# Designing an antibody Fv against a GntR family transcriptional regulator

Target, a GntR family transcriptional regulator from Actinomycetes (possibly a single domain): MRVLDALSEDIREGRIGAGERIPSEAELCARFKVARETARRAVRELRERGVVYTEWGKGTFVRSAESNQGDA

Starting Fv, numbered sequentially along each chain: VH: QVQLVQSGAEVKKPGSSVKVSCKASGGSSSTTLVSWVRQAPGQGLEWMGGINTKKGTTNYAQKFQGRVTITADESTSTAYMELSSLRSEDTAVYYCARFEISISRSSRGRKEYKEIWGQGTTVTVSS VL: QSALTQPASVSASPGQSITISCTGTSSDPAFYFFVSWYQQHPGKAPKLLIFDVNKRPSGVSHRFSGSKSGNTASLTISGLQAEDEADYYCASGLSWANRVFGTGTKVTVL

Predicted structure:
Amino acid sequence: MRVLDALSEDIREGRIGAGERIPSEAELCARFKVARETARRAVRELRERGVVYTEWGKGTFVRSAESNQGDA
Amino acid sequence: QVQLVQSGAEVKKPGSSVKVSCKASGGSSSTTLVSWVRQAPGQGLEWMGGINTKKGTTNYAQKFQGRVTITADESTSTAYMELSSLRSEDTAVYYCARFEISISRSSRGRKEYKEIWGQGTTVTVSS
Amino acid sequence: QSALTQPASVSASPGQSITISCTGTSSDPAFYFFVSWYQQHPGKAPKLLIFDVNKRPSGVSHRFSGSKSGNTASLTISGLQAEDEADYYCASGLSWANRVFGTGTKVTVL
Repeated sequence: MRVLDALSEDIREGRIGAGERIPSEAELCARFKVARETARRAVRELRERGVVYTEWGKGTFVRSAESNQGDA
Repeated sequence: QVQLVQSGAEVKKPGSSVKVSCKASGGSSSTTLVSWVRQAPGQGLEWMGGINTKKGTTNYAQKFQGRVTITADESTSTAYMELSSLRSEDTAVYYCARFEISISRSSRGRKEYKEIWGQGTTVTVSS
Repeated sequence: QSALTQPASVSASPGQSITISCTGTSSDPAFYFFVSWYQQHPGKAPKLLIFDVNKRPSGVSHRFSGSKSGNTASLTISGLQAEDEADYYCASGLSWANRVFGTGTKVTVL
């Protein structure tokens, strides 16, 4: 999936750091020219696989060792 | 051709601290993503933490939180790991590792992933 | 942090194939994305064999392959050679942010 693969690469290569916010769904839609549901599915997949977590009102963030251990 | 050269072996007393260096040399000397891993005698690999030097952020394994500090000096292409309040269980070989990303020589500039490891630094903690 | 479970040892004769398992729990969030495998000979630093479940870095023999099904990842070594006698570790997560190593497997070539 194009959006998921691009985000995963950015995270793996450190362009989006641990604890850092990923682009919002609206930003992903604009960047990749995809429907909202497509962007939402990509972010949901990252969340379900534990790569990111969502903090209401603040955004979606790459998990760090601290967020994996203490804040779950 | 990048190489990671670590500082020499150390013998330490319980309660003291150790600071291990990891210098990148040759080829590309950028150190963006650095990981620290240790291995006690006869034991497996244990991740201690890492640093994203471009972002200036560090991450530590919970076991070492509060005792480990990872830093980097971009001007000398050197990363450091300092472990405090040493005890005999900290006797181990300490490795640094760096992730290199190179551009594929084929079309589209596809990236290739490499992982370069230092030679290891033996730290012995004896009372 | 938890460790990923591997068998303590595996042995086989030259020319045979072996498979090393690496099992996480369904609650280990990093396991699904960034599984890597390392080879370590005595006295040497680990060497990356496989990253992102099944990808080989350049210079790694095609005799090494990786796969994943559910919460178990596998490393297969085909055409076993004497030089393959080493310790093998799986790992999950990002190596600079949230890495977890497996318990390690000693491979003996009979």

All structures and binding outcomes here are computed predictions, and none has been measured.

## Heavy-chain loops and CDR-L1

Q: What does the CDR-H3 mutation H:F99L do? (H: and L: mark the heavy and light chains; unprefixed residues are the target's.)

A: It is expected to help. H:Phe99 has no stable target contact, and the smaller leucine only grazes Arg12. Elsewhere, H:Tyr113 comes to rest against Glu13, while L:Phe33 loses Leu46. The benefit may be indirect, through how the loop settles. This design becomes the current lead.

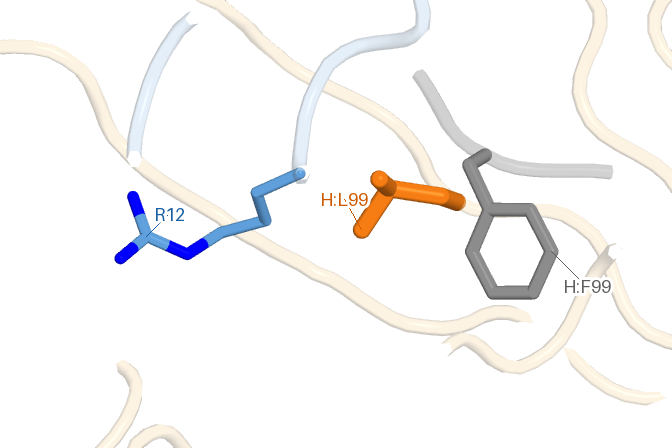
H:F99L beside Arg12, with the old side chain in gray, the new one in orange and target residues in blue. Throughout, dashed lines are the polar contacts of just the one model drawn; a bond that most other predictions lack is treated as absent in the text.

Q: How does H:L33T, in CDR-H1, compare with the current lead?

A: It is predicted to bind worse. H:Leu33 lies against Glu13 and Gly14, where a target helix gives way to a loop. The threonine variant cannot be placed reliably, so its contacts are unknown. A short, polar side chain may cover this spot less well. Leucine stays.

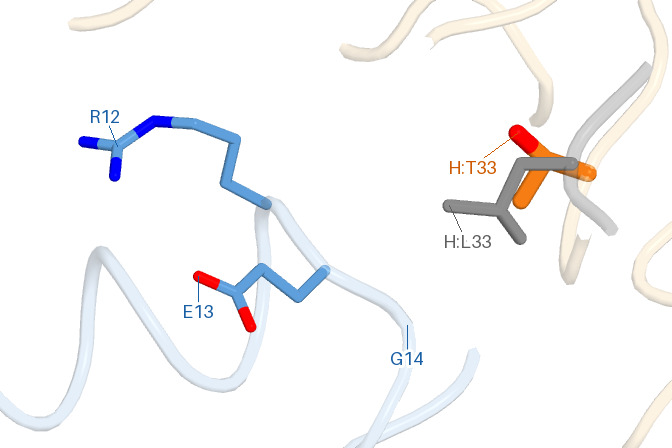
H:L33T laid onto the earlier design's pose, with Arg12, Glu13 and Gly14.

Q: What follows from L:F33L, in CDR-L1?

A: Predicted affinity is about unchanged. Leucine leans on Arg49 and Val51 just as phenylalanine does, suggesting that this packing does not require an aromatic ring. The mutation is not kept.

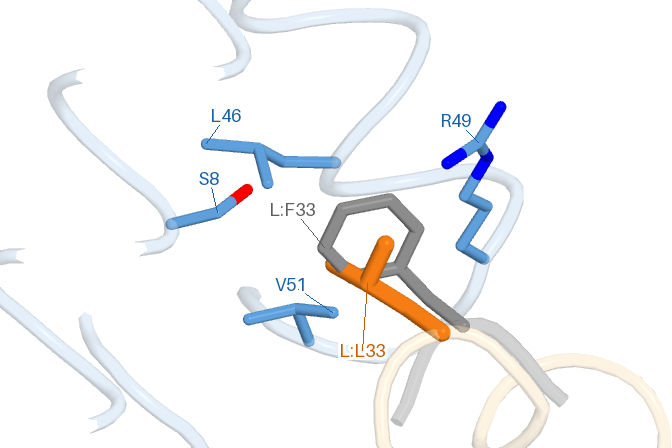
L:F33L with Ser8, Leu46, Arg49 and Val51.

Q: Back in CDR-H1, what about H:L33P?

A: It comes out level in the prediction. Proline preserves the contacts with Glu13 and Gly14. In addition, H:Lys54 hydrogen-bonds to the Glu13 backbone and touches Arg15, and H:Leu99 packs against Arg12, all without net benefit. Since proline is tolerated and threonine is not, nonpolar character may matter more than length. The current lead retains leucine.

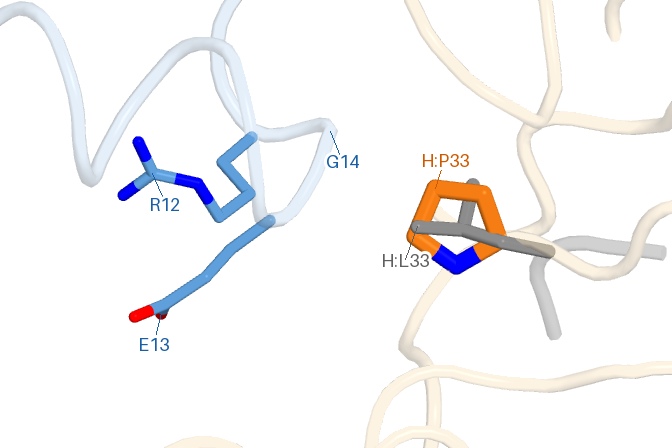
H:L33P with Arg12, Glu13 and Gly14.

Q: What is the effect of H:K111L, in CDR-H3?

A: Predicted affinity falls sharply. H:Lys111 packs against Glu9 and Glu13, one helical turn apart, and forms salt bridges with both, despite the like charge of nearby Arg15. The variant has no dependable pose. Leucine cannot pair with either carboxylate, which probably explains the loss. Lysine stays.

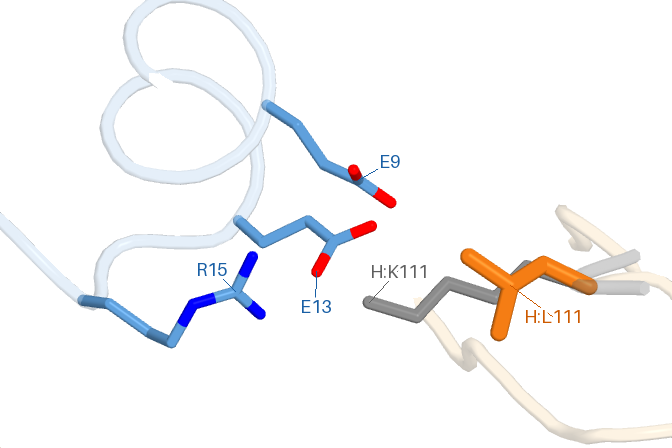
H:K111L with Glu9, Glu13 and Arg15.

Q: How does L:F34Y fare in CDR-L1?

A: It comes out ahead in the prediction. Phenylalanine touches Ser8, Ile11 and Val51, whereas tyrosine keeps only Val51. Meanwhile, L:Lys55 no longer sits close to the positively charged Arg12. Relief of that repulsion may contribute, and a hydroxyl may suit this partly polar surface, though no new hydrogen bond appears. The mutation joins the current lead.

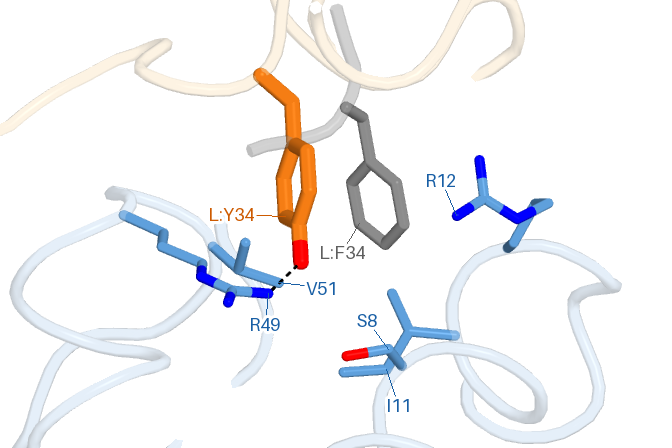
L:F34Y with Ser8, Ile11, Arg12, Arg49 and Val51.

## CDR-L3 and CDR-H2

Q: What happens when the reversal L:Y34F is combined with L:N98D, in CDR-L3?

A: The pair is predicted to bind worse. L:Phe34 contacts Arg12 and Val51, and L:Lys55 again approaches Arg12. L:Asn98 hydrogen-bonds to the Arg63 backbone and touches Ser64; aspartate touches Ser64 and Ala65 but loses the bond, perhaps because its side chain cannot donate one. The previous step suggests that the reversal is costly, so aspartate's share is unclear. Neither mutation is kept.

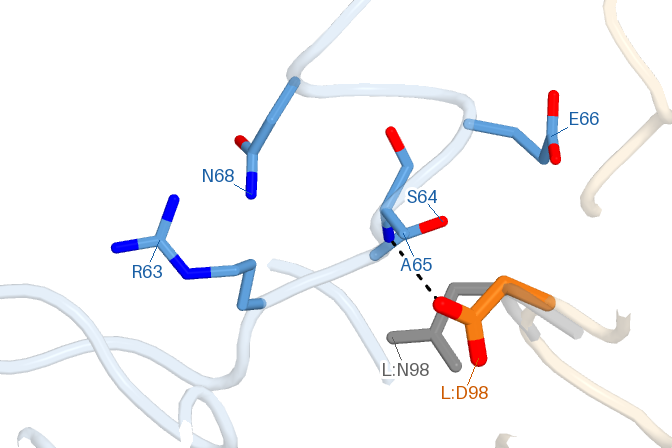
L:N98D with Arg63, Ser64, Ala65, Glu66 and Asn68.

Q: What about H:N59R, in CDR-H2, together with L:N98S?

A: This design scores below the current lead in the prediction. H:Asn59 only skims Ala18, Ser64 and Ala65. Arginine packs against Ala18 and the stretch from Ser64 to Ser67, hydrogen-bonds to Ser64 and the backbones of Ala18 and Ala65, and forms a salt bridge with Asp71. L:Ser98, however, touches Ser64 and Ala65 without bonding to Arg63. That loss may outweigh the gains, or ordering a long arginine may be costly. The two effects cannot be separated, and both mutations are dropped.

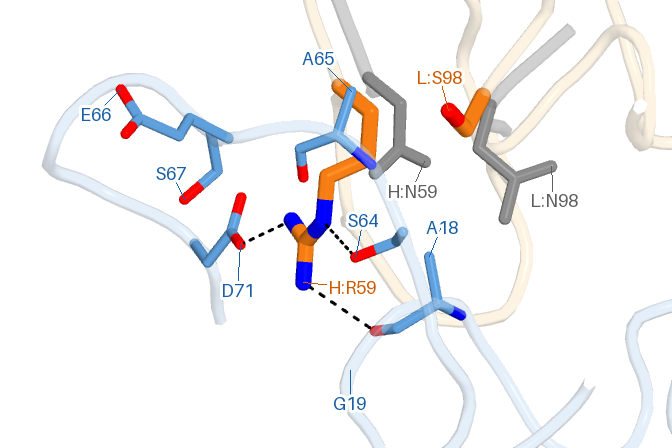
H:N59R and L:N98S, with target residues including Ala18, Ser64, Ala65 and Asp71.

Q: How do H:N52D and H:K55R, both in CDR-H2, perform together?

A: They are expected to hurt badly. H:Asn52 hydrogen-bonds to the Gly14 backbone, while H:Lys55 bonds to the Arg15 backbone and forms a salt bridge with Glu20. No convincing pose emerges for the variant. Aspartate lacks the amide donor, and arginine keeps the charge but changes its shape and reach, so either could disturb the fit to this target loop. Neither is carried forward.

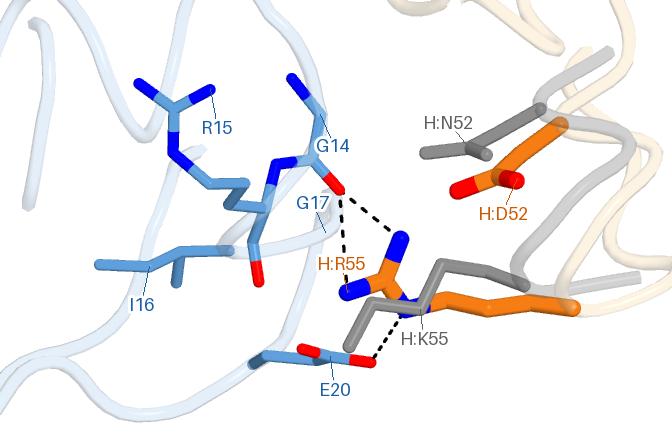
H:N52D and H:K55R with Gly14, Arg15, Ile16, Gly17 and Glu20.

## Around the target helix and its flanks

Q: What does H:K114L do in CDR-H3?

A: Predicted affinity rises. Neither lysine nor leucine holds a steady target contact here, but L:Leu94 now packs against Arg12. The mutation may act through loop shape or overall charge, though the contacts do not settle this. It enters the current lead.

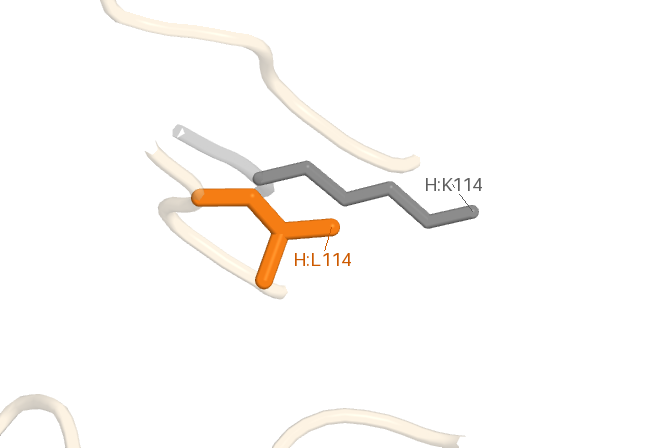
H:K114L, with no target residue close enough to be drawn.

Q: What comes of pairing L:F31V, in CDR-L1, with L:D52N, in CDR-L2?

A: The pair comes out far behind in the prediction. L:Phe31 only brushes Arg49, whereas L:Asp52 forms a salt bridge with Arg12. The variant's pose is too uncertain to read. Neutralizing the partner of Arg12 is a plausible cause, but losing the phenylalanine could also reshape CDR-L1. Both original residues stay.

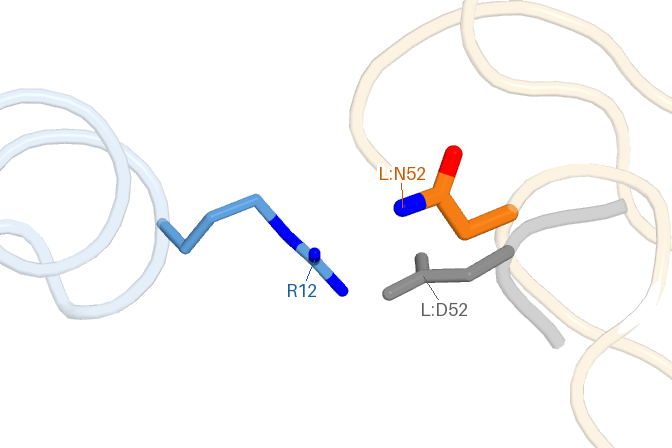
L:D52N laid onto the earlier design's pose, with Arg12.

Q: How does L:R99Q, in CDR-L3, affect the design?

A: It is predicted to bind worse. Neither side chain engages the target consistently. Nearby, L:Trp96 gains a hydrogen bond to the Arg12 backbone, while L:Leu94 loses its packing on that residue. Arginine may help support the loop's arrangement, and it is retained.

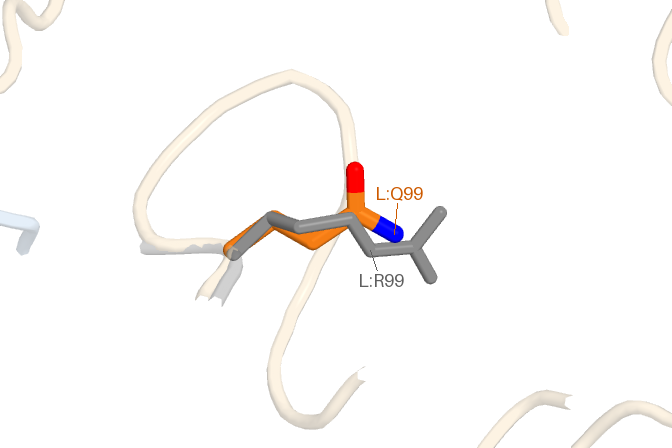
L:R99Q, with no target residue near enough to show.

Q: What about H:T31P, in CDR-H1?

A: It makes little difference to predicted affinity. Threonine has only a glancing contact with Glu13, and proline has no lasting one, so little seems to be at stake. The current lead is unchanged.

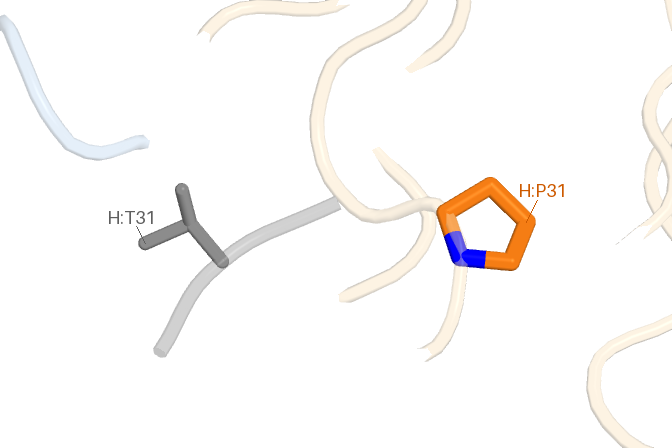
H:T31P, with the old binder laid onto the new pose and no target residue within drawing range.

Q: What does L:N98K do on its own in CDR-L3?

A: It is expected to hurt. Lysine touches Ser64 and Ala65 but makes no hydrogen bond to the Arg63 backbone, and L:Leu94 loses Arg12. Aspartate and serine miss the same bond, which suggests that asparagine's length and amide group suit this spot. Only lysine is tested alone, so it gives the clearest evidence. Asparagine stays.

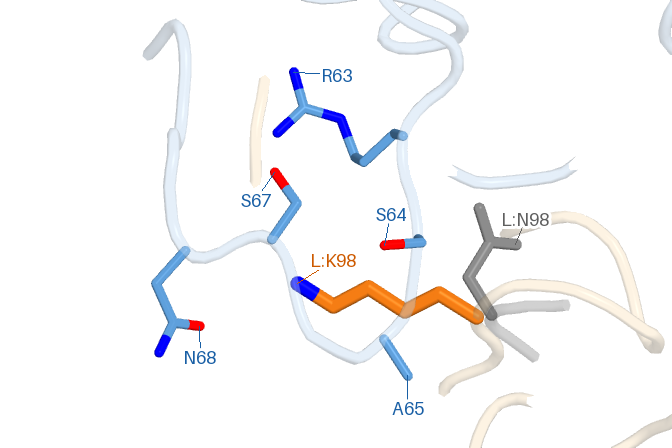
L:N98K with Arg63, Ser64, Ala65, Ser67 and Asn68.

Q: How do L:A30N and L:F33Y, both in CDR-L1, fare together?

A: They score above the current lead in the prediction. L:Ala30 grazes Gly50, and its replacement grazes Asn68 instead. L:Tyr33 keeps the packing against Arg49 and adds a hydrogen bond between their backbones. Since that bond does not involve the hydroxyl, it may reflect a repositioned loop, which either mutation could cause. Both are kept.

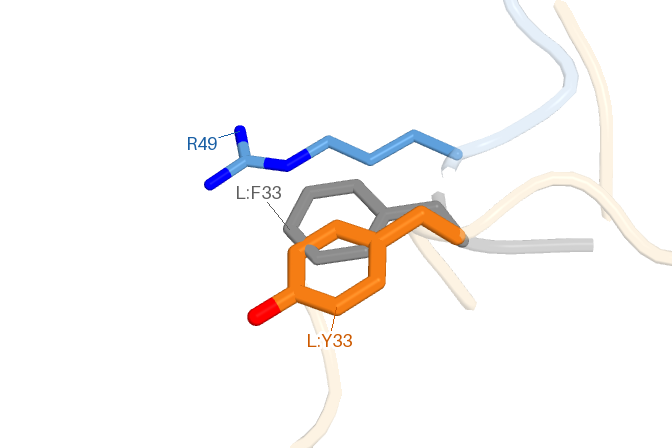
L:F33Y beside Arg49.

## The resulting design

The best design carries H:F99L, H:K114L, L:A30N, L:F33Y and L:F34Y. It is predicted to bind far better than the starting Fv, with moderate confidence in the modelled interface.

Final sequences: VH: QVQLVQSGAEVKKPGSSVKVSCKASGGSSSTTLVSWVRQAPGQGLEWMGGINTKKGTTNYAQKFQGRVTITADESTSTAYMELSSLRSEDTAVYYCARLEISISRSSRGRKEYLEIWGQGTTVTVSS VL: QSALTQPASVSASPGQSITISCTGTSSDPNFYYYVSWYQQHPGKAPKLLIFDVNKRPSGVSHRFSGSKSGNTASLTISGLQAEDEADYYCASGLSWANRVFGTGTKVTVL

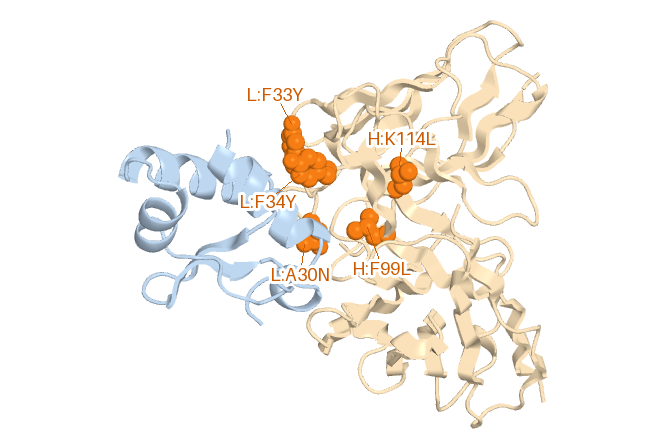
The whole final complex, with the target in pale blue, the binder in pale orange and side chains that differ from the start as orange spheres.

## What this target wants from a binder

The predictions favor complementary charges along the helix bearing Glu9, Arg12 and Glu13. H:Lys111 pairs with both glutamates, and L:Asp52 with Arg12. Around them, H:Ile101, H:Tyr113, L:Tyr34 and L:Leu94 provide packing, and H:Tyr113 also hydrogen-bonds to Glu13.

At the end of that helix and in the following loop, they favor a nonpolar residue at H:33, either leucine or proline, with H:Asn52 bonding to the Gly14 backbone and H:Lys55 pairing with Glu20. L:Trp96 covers Gly14 and Gly17 throughout the starting and final models, though it is never mutated.

Near Arg49, Gly50 and Val51, the preferred design presents L:Tyr32 and L:Tyr33. Toward the target's C-terminus, the predictions favor L:Asn98 for its bond to the Arg63 backbone, with L:Ala97 and H:Trp47 meeting Ala65. Away from steady contact, they prefer leucine at H:99 and H:114 and arginine at L:99.

The changes to avoid, by these predictions, are removing the charge at H:111, placing threonine at H:33, and replacing L:Asn98 or L:Arg99 with the residues tried. Altering H:Asn52, H:Lys55 or L:Asp52 also looks risky, although that evidence comes from paired mutations. Extra contacts alone are no assurance of higher predicted affinity.